Side-chain replacements in a minibinder against a bacterial DUF4240 protein

A tryptophan on a loop of the target, a bacterial DUF4240 domain-containing protein, stands out in a site otherwise rich in aspartate, glutamate and glycine. A 73-residue minibinder meets this acidic surface with its N-terminal loop and its first and third helices.

Target sequence: MTDPEFWNLIALIDVTALDEGREDEAVEPLQTALNMKSEAELFGFEEALSQNLYAIDGDVFADNAGDSGGSDDGFLYARCFVVAKGQEFYEAVKSDSTRMPKSIEQWCESLLYPHRAAWAKQTGKDQSEWPFEATVSYESGSNAELWHE

Starting binder sequence: RKRFRETAEERRALFKAMTERFLREGIISEEAFYALMELLKELPPDELERLFLRALREAVREHKREMEARAAQ

Structure prediction before any mutation:
Amino acid sequence: MTDPEFWNLIALIDVTALDEGREDEAVEPLQTALNMKSEAELFGFEEALSQNLYAIDGDVFADNAGDSGGSDDGFLYARCFVVAKGQEFYEAVKSDSTRMPKSIEQWCESLLYPHRAAWAKQTGKDQSEWPFEATVSYESGSNAELWHE
Amino acid sequence: RKRFRETAEERRALFKAMTERFLREGIISEEAFYALMELLKELPPDELERLFLRALREAVREHKREMEARAAQ
Repeated sequence: MTDPEFWNLIALIDVTALDEGREDEAVEPLQTALNMKSEAELFGFEEALSQNLYAIDGDVFADNAGDSGGSDDGFLYARCFVVAKGQEFYEAVKSDSTRMPKSIEQWCESLLYPHRAAWAKQTGKDQSEWPFEATVSYESGSNAELWHE
Repeated sequence: RKRFRETAEERRALFKAMTERFLREGIISEEAFYALMELLKELPPDELERLFLRALREAVREHKREMEARAAQ
């Protein structure tokens, strides 16, 4: 999946619902679009998502993430919110880490699942059987080059 | 570098302090505070961070909705 294709899918997210903390509702339009994608496109979505989350997995971002920065899952969910807000917001944060969201209300854990749910639906398998491993891990702490000390 | 808490005990201490601050700052209700303290005590180590953080976030959202509803009256 190309970067423009990824961000066009992300742009389907309902940012109003996202900003109001209704992250499940926010990702529903994205879920609907992903339900129509091939297995290869769903794997490509996970790769692009993982790469973008990995790129902001660093101490300068965690130091600016407020209540989310001291917890590995909290920092992941805050980074998901940054991606979910769209390419312009994501690039702004990437260029200026002080733009990181500060509140646990600014999370989007729901971004992690819709492509896997789409895959489970089209294959008839359980979501836990998801077979694809991205080339990087989006887990907090994985991008060693961005954790200084 | 040890940025994130490594043990369940360290995680419980972090979440307890955060929840106490949220009560003190009026971000969650007293009722939610006591429910969260019981949950923090009872959650197993492998579910602790995920389930507690979801519960804390929901308590914050519920309190905010209630405060907004009162302001609309």

The tryptophan, target Trp107, lies against Leu53 and Arg57 of the binder's third helix. All structures and binding effects described here come from computation rather than measurement. Each variant is made from the current lead, initially the starting design, and compared with it.

The first variant carries R61W in helix 3, and predicted affinity increases greatly. Binder Arg61 made a hydrogen bond to the backbone of target Gly21, whereas tryptophan rests against target Glu20, Gly21 and Glu105. Glycine leaves the backbone accessible, which probably suits a broad, flat ring. Binder Arg65 gains a hydrogen bond to the backbone of target Glu20, while binder Arg57 loses those to target Ile104 and Glu105. This variant becomes the current lead.

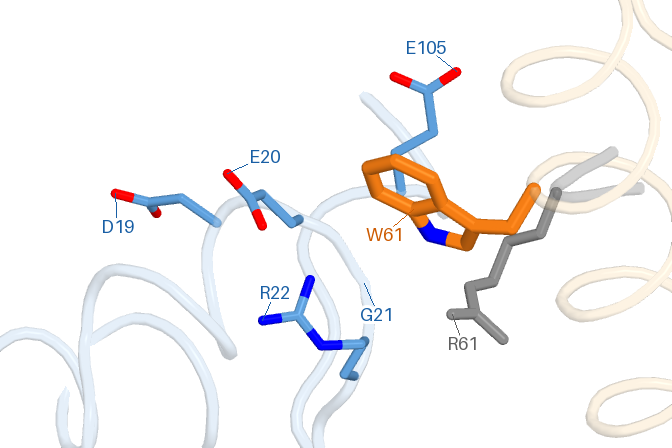
R61W is shown with the old side chain in gray, the new one in orange, and target Asp19, Glu20, Gly21, Arg22 and Glu105 in blue. Here and below, any dashes link polar atoms that lie close in one sampled model; only those that persist from model to model count as bonds in the text.

The pair F22Y/W61I ranks about level with the current lead. In helix 1, tyrosine keeps the phenylalanine's packing against target Asp67 and Ile104 and adds a hydrogen bond to Asp67. Isoleucine only grazes the patch that tryptophan covered, but binder Arg57 recovers its lost backbone hydrogen bonds. Gains and losses may cancel, and neither replacement is kept.

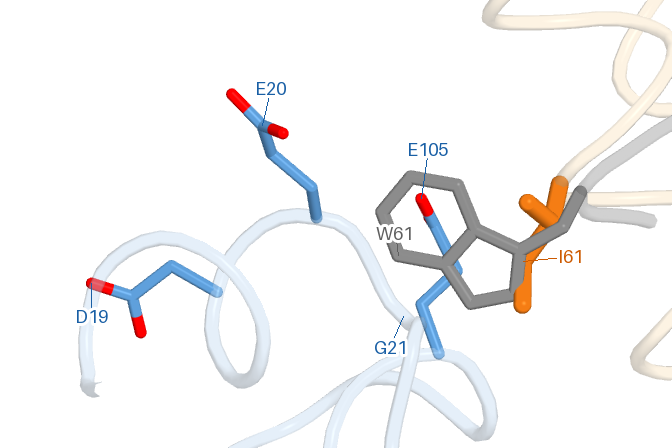
W61I is shown beside target Asp19, Glu20, Gly21 and Glu105.

With R21H in helix 1, predicted affinity is essentially unchanged. Binder Arg21 forms a salt bridge with target Asp67, which the shorter, mostly neutral histidine hardly reaches. Binder Leu14 meanwhile gains contact with target Ser71. The salt bridge appears dispensable, although the lead retains its arginine.

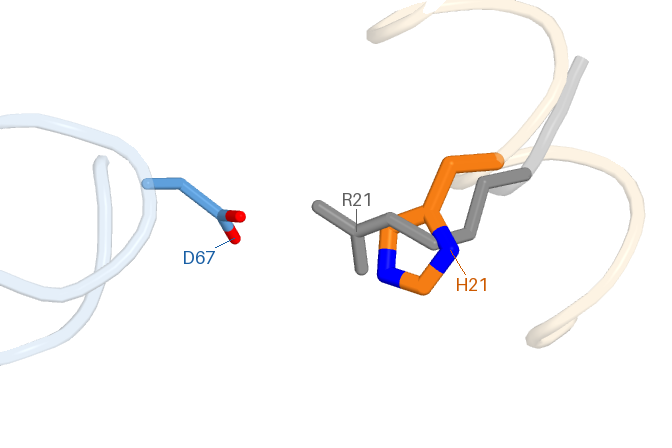
R21H is shown with target Asp67.

The replacement F4L, in the N-terminal loop, is computed to be neutral. Binder Phe4 lies against target Gly70, Ser71, Asp72, Phe75, Ser140 and Trp147, while leucine finds no lasting contact. The salt bridge from binder Arg3 to target Asp63 also disappears. The contacts do not explain why these losses cost so little, and Phe4 stays in the lead.

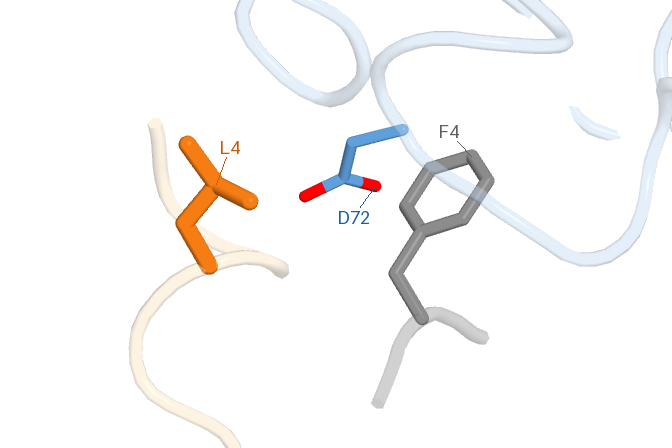
F4L is shown near target Asp72, with the old binder superimposed on the new pose.

Combining L14Y/W61L leaves the ranking about where it was. In helix 1, tyrosine settles against target Gly70, which binder Leu14 only brushed. Leucine at position 61 still covers target Gly21 and Glu105, but both it and binder Arg65 lose touch with target Glu20. A smaller hydrophobic residue may be adequate here, or the tyrosine may offset a loss. The lead is unchanged.

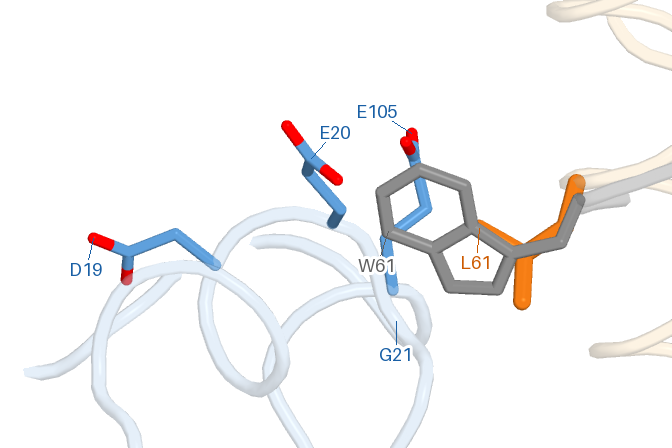
W61L is shown with target Asp19, Glu20, Gly21 and Glu105.

The variant E49D/W61I ranks lower and is set aside. Binder Glu49, in helix 3, hydrogen bonds to target Ser71 and the backbone of Asp72 and Asp73. Aspartate, one methylene shorter, loses these bonds while leaving its negative charge near target Asp72. Binder Ile61 again makes only glancing contact. Because W61I was tolerated alongside F22Y, the shortened acid is the likelier cause, though it is not tested alone.

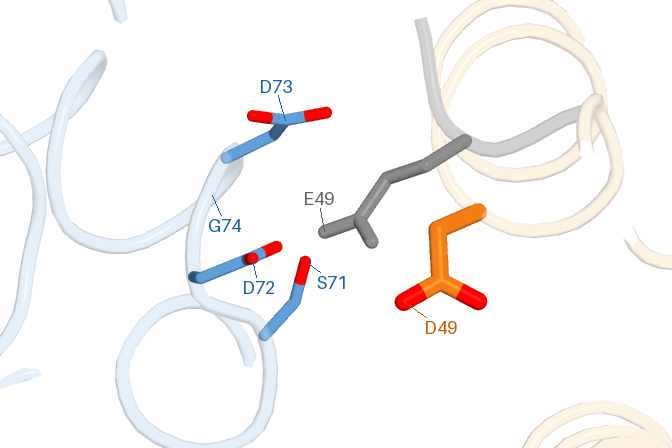
E49D is shown beside target Ser71, Asp72, Asp73 and Gly74.

For R11K/R57K, predicted affinity increases. Binder Arg11 in helix 1 formed a salt bridge with target Asp72, whereas lysine there has no stable partner. In helix 3, Lys57 preserves the salt bridge to target Glu23, the hydrogen bond to the Gly21 backbone and the packing against Trp107. Binder Arg54 gains packing against target Glu109, but the contacts offer no clear account of the improvement. Both lysines pass into the current lead.

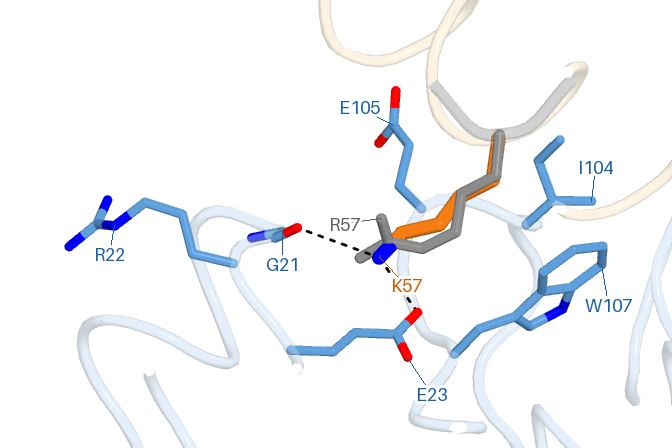
R57K is shown among target Gly21, Arg22, Glu23, Ile104, Glu105 and Trp107.

Two replacements in helix 3, R50K/V60A, have little computed effect. Either basic residue at position 50 merely skims target Asp73, Tyr77, Glu109 and Tyr113. Alanine gives up most of the valine's contact with target Ile104 and Glu105, and binder Lys64 no longer packs against the latter. Both positions seem tolerant of these modest changes, which are not carried forward.

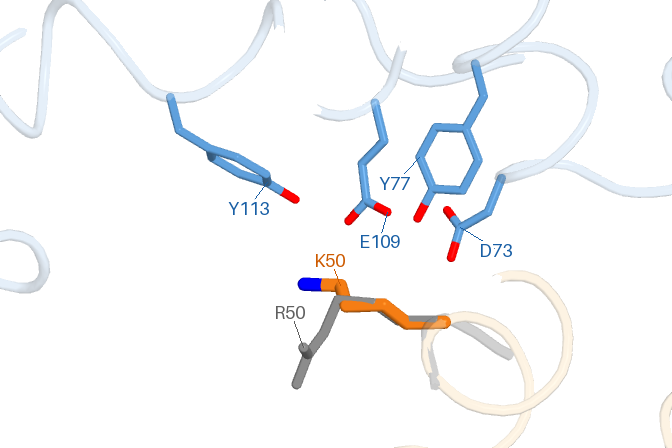
R50K is shown with target Asp73, Tyr77, Glu109 and Tyr113.

On its own, W61T is computed to be unfavorable. In the current lead, Trp61 covers target Glu20, Gly21 and Glu105 and also hydrogen bonds to the Glu105 backbone. Threonine scarcely reaches the two glutamates, and added packing by binder Arg1 and Lys57 does not make up the difference. A small polar side chain probably covers too little of this patch, so tryptophan remains.

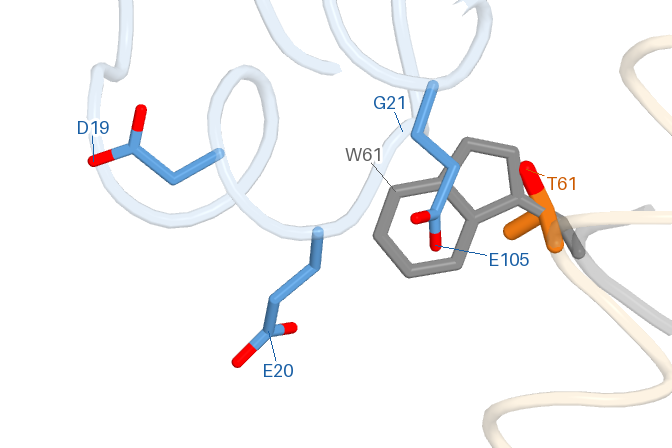
W61T is shown beside target Asp19, Glu20, Gly21 and Glu105.

Predicted affinity holds roughly steady with R3L/R50Q. Leucine in the binder's loop keeps contact with target Trp147 but loses the arginine's packing against Ala62 and its salt bridge to Asp63. Binder Gln50 makes a hydrogen bond through its backbone to target Asp73, and binder Phe15 meets target Ser71. The lost salt bridge is apparently minor or compensated, and the lead stands.

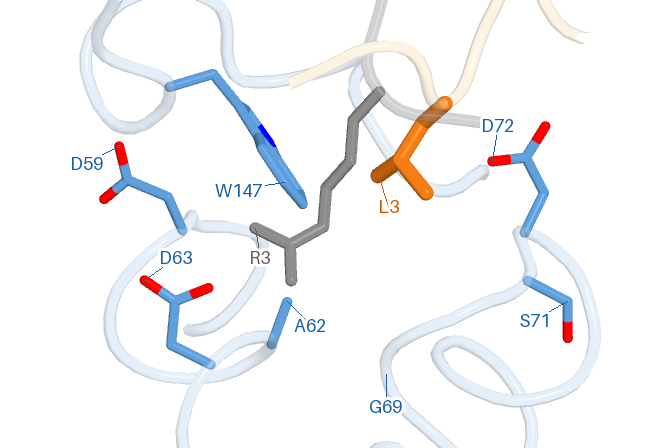
R3L is shown with nearby target residues, including Ala62, Asp63 and Trp147.

When R3M/R54Y is introduced, predicted affinity decreases. Methionine at position 3, like leucine, retains only target Trp147. In helix 3, tyrosine loses the salt bridge and packing between binder Arg54 and target Glu109, and binder Lys57 loses part of its hold on target Gly21 and Glu23. Since removing Arg3 was tolerated in the preceding variant, the loss of Arg54 is the more plausible cause. Both arginines stay.

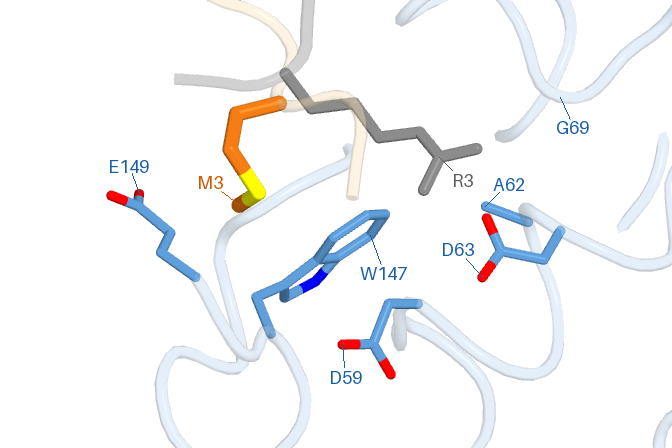
R3M is shown with target residues including Ala62, Asp63, Trp147 and Glu149.

The single replacement L56K in helix 3 ranks lower than the current lead. Both side chains lie against target Ile104, but lysine brings a charge to a hydrophobic contact, probably at a cost in desolvation. Binder Lys57 also loses its hydrogen bond to target Gly21, and binder Phe4 its contact with target Gly70. A new salt bridge from binder Lys11 to target Asp72 does not rescue the variant, and leucine is retained.

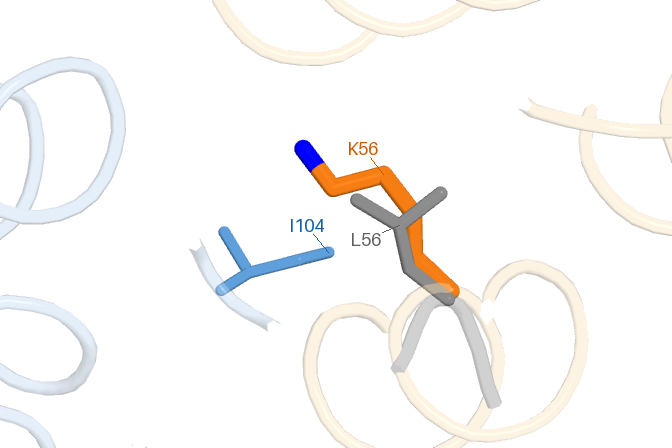
L56K is shown against target Ile104.

The combination R50Y/W61H is computed to be strongly unfavorable and is dropped. Binder Tyr50 remains at the fringe of the interface, while His61 only brushes target Glu20 and Arg22, losing the tryptophan's packing and hydrogen bond. Binder Arg54, Lys57 and Lys64 each lose packing against their target glutamates. The result fits poor coverage by a smaller, more polar ring at position 61, although the tyrosine may share responsibility.

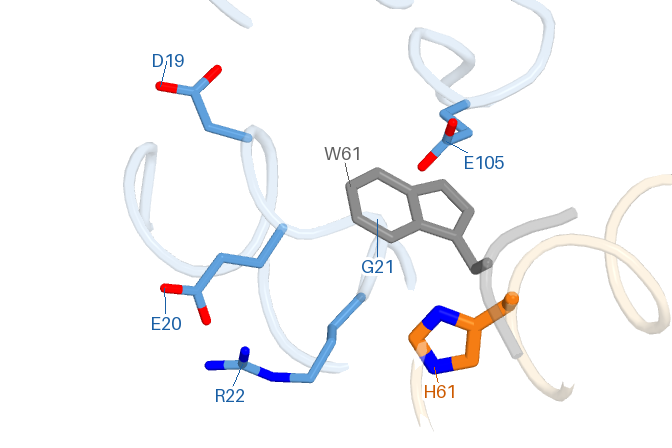
W61H is shown with target Asp19, Glu20, Gly21, Arg22 and Glu105.

The variant R5P/L14Y ranks higher. Binder Arg5 had no persistent contact, and proline sits lightly near target Gly70 and Asp72. Binder Tyr14 rests against target Gly70, which leucine hardly reached, and binder Phe15 gains contact with target Ser71. Proline may stiffen the binder's loop while the aromatic ring covers exposed target backbone, but neither effect is isolated. Both replacements enter the current lead.

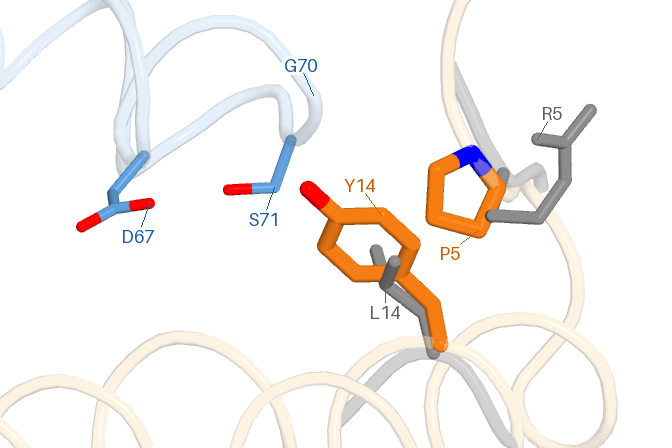
R5P/L14Y is shown with target Asp67, Gly70 and Ser71.

With F4H/Y14N, predicted affinity decreases. Neither new side chain keeps a steady contact, so the packing of both aromatic rings around target Gly70 is lost. Binder Glu49 also loses its hydrogen bond to target Ser71, and binder Leu53 its contact with target Tyr77. As F4L was neutral earlier, the cost may reflect histidine's polarity, the loss of tyrosine or both changes together. The lead keeps Phe4 and Tyr14.

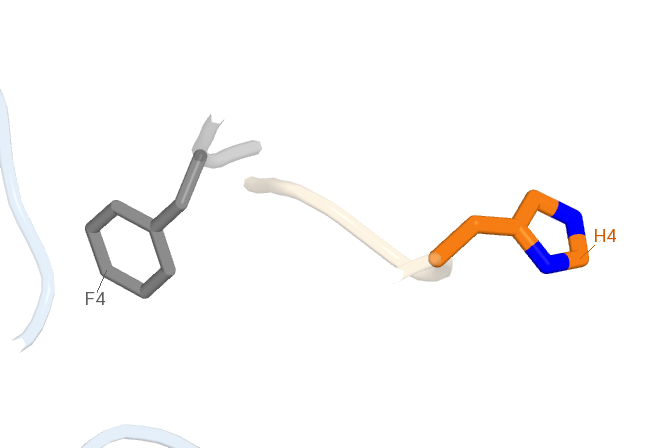
F4H is shown with the old binder superimposed on the new pose and no target residue near enough to draw.

Tested alone, F22Y makes no appreciable difference to the ranking and is not adopted. The ring still lies against target Asp67 and Ile104, and the hydroxyl again bonds to Asp67. Such a hydrogen bond may do little more than replace bonds to water. This result also hints that isoleucine at binder position 61 needed little help from the tyrosine in their earlier pairing.

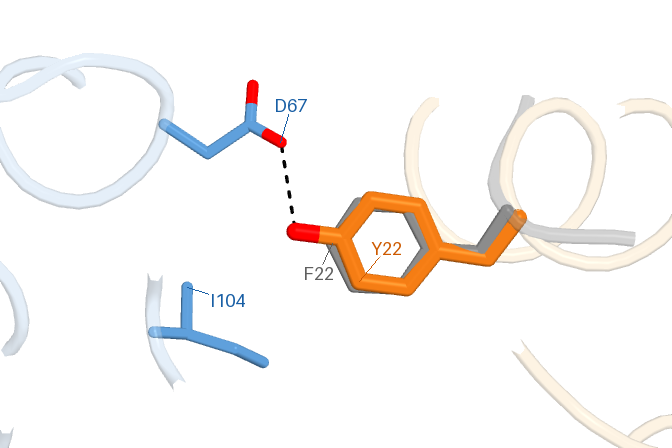
F22Y is shown beside target Asp67 and Ile104.

The reversion K57R is computed to be about neutral, so lysine stays. Either residue bonds to the backbone of target Gly21, pairs with Glu23 and lies against Trp107. Their equivalence suggests that the earlier gain from R11K/R57K owed more to position 11 or to the combination, although the surrounding sequence has since changed.

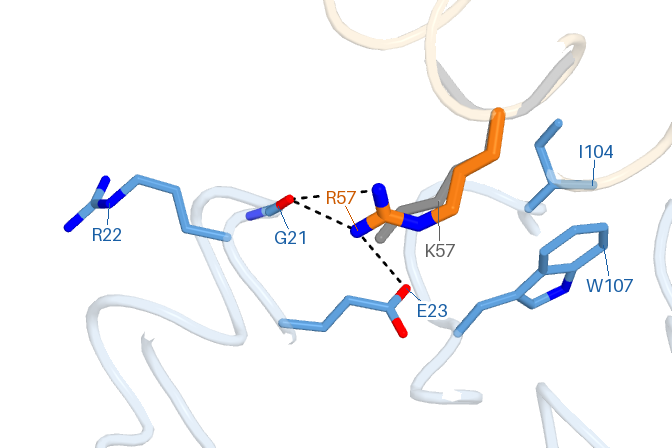
K57R is shown among target Gly21, Arg22, Glu23, Ile104 and Trp107.

The best design of the series carries R5P/R11K/L14Y/R57K/R61W. It ranks far higher than the starting design, and its interface is predicted with confidence.

Final binder sequence: RKRFPETAEEKRAYFKAMTERFLREGIISEEAFYALMELLKELPPDELERLFLRALKEAVWEHKREMEARAAQ

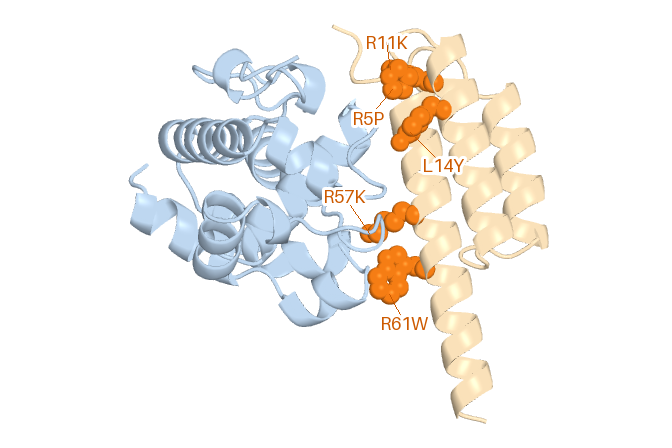
The final complex is shown with the target in pale blue, the binder in pale orange and the side chains that differ from the start as orange spheres.

Against this target, the predictions favor an interface carried mainly by helix 3 of the binder. The clearest preference is for tryptophan at position 61, covering target Glu20, Gly21 and Glu105, although leucine and isoleucine are tolerated in paired variants. Position 56 favors a hydrophobic side chain against target Ile104. Position 57 accepts lysine or arginine between target Glu23 and Trp107, beside binder Leu53, which is never varied. Paired replacements suggest keeping arginine at 54 for target Glu109 and glutamate at 49 to reach the target backbone at Asp72 and Asp73.

Outside that helix, the predictions favor binder Pro5 together with Tyr14 near target Gly70, and accept phenylalanine or tyrosine at 22. They disfavor arginine or a small polar residue at 61, lysine at 56, and polar replacements at 4 and 14 together. Despite the site's acidity, the salt bridges from binder positions 3, 11 and 21 appear expendable, so positive charge is expected to help only in particular places, with nonpolar and aromatic side chains covering the target's isoleucine and exposed glycines.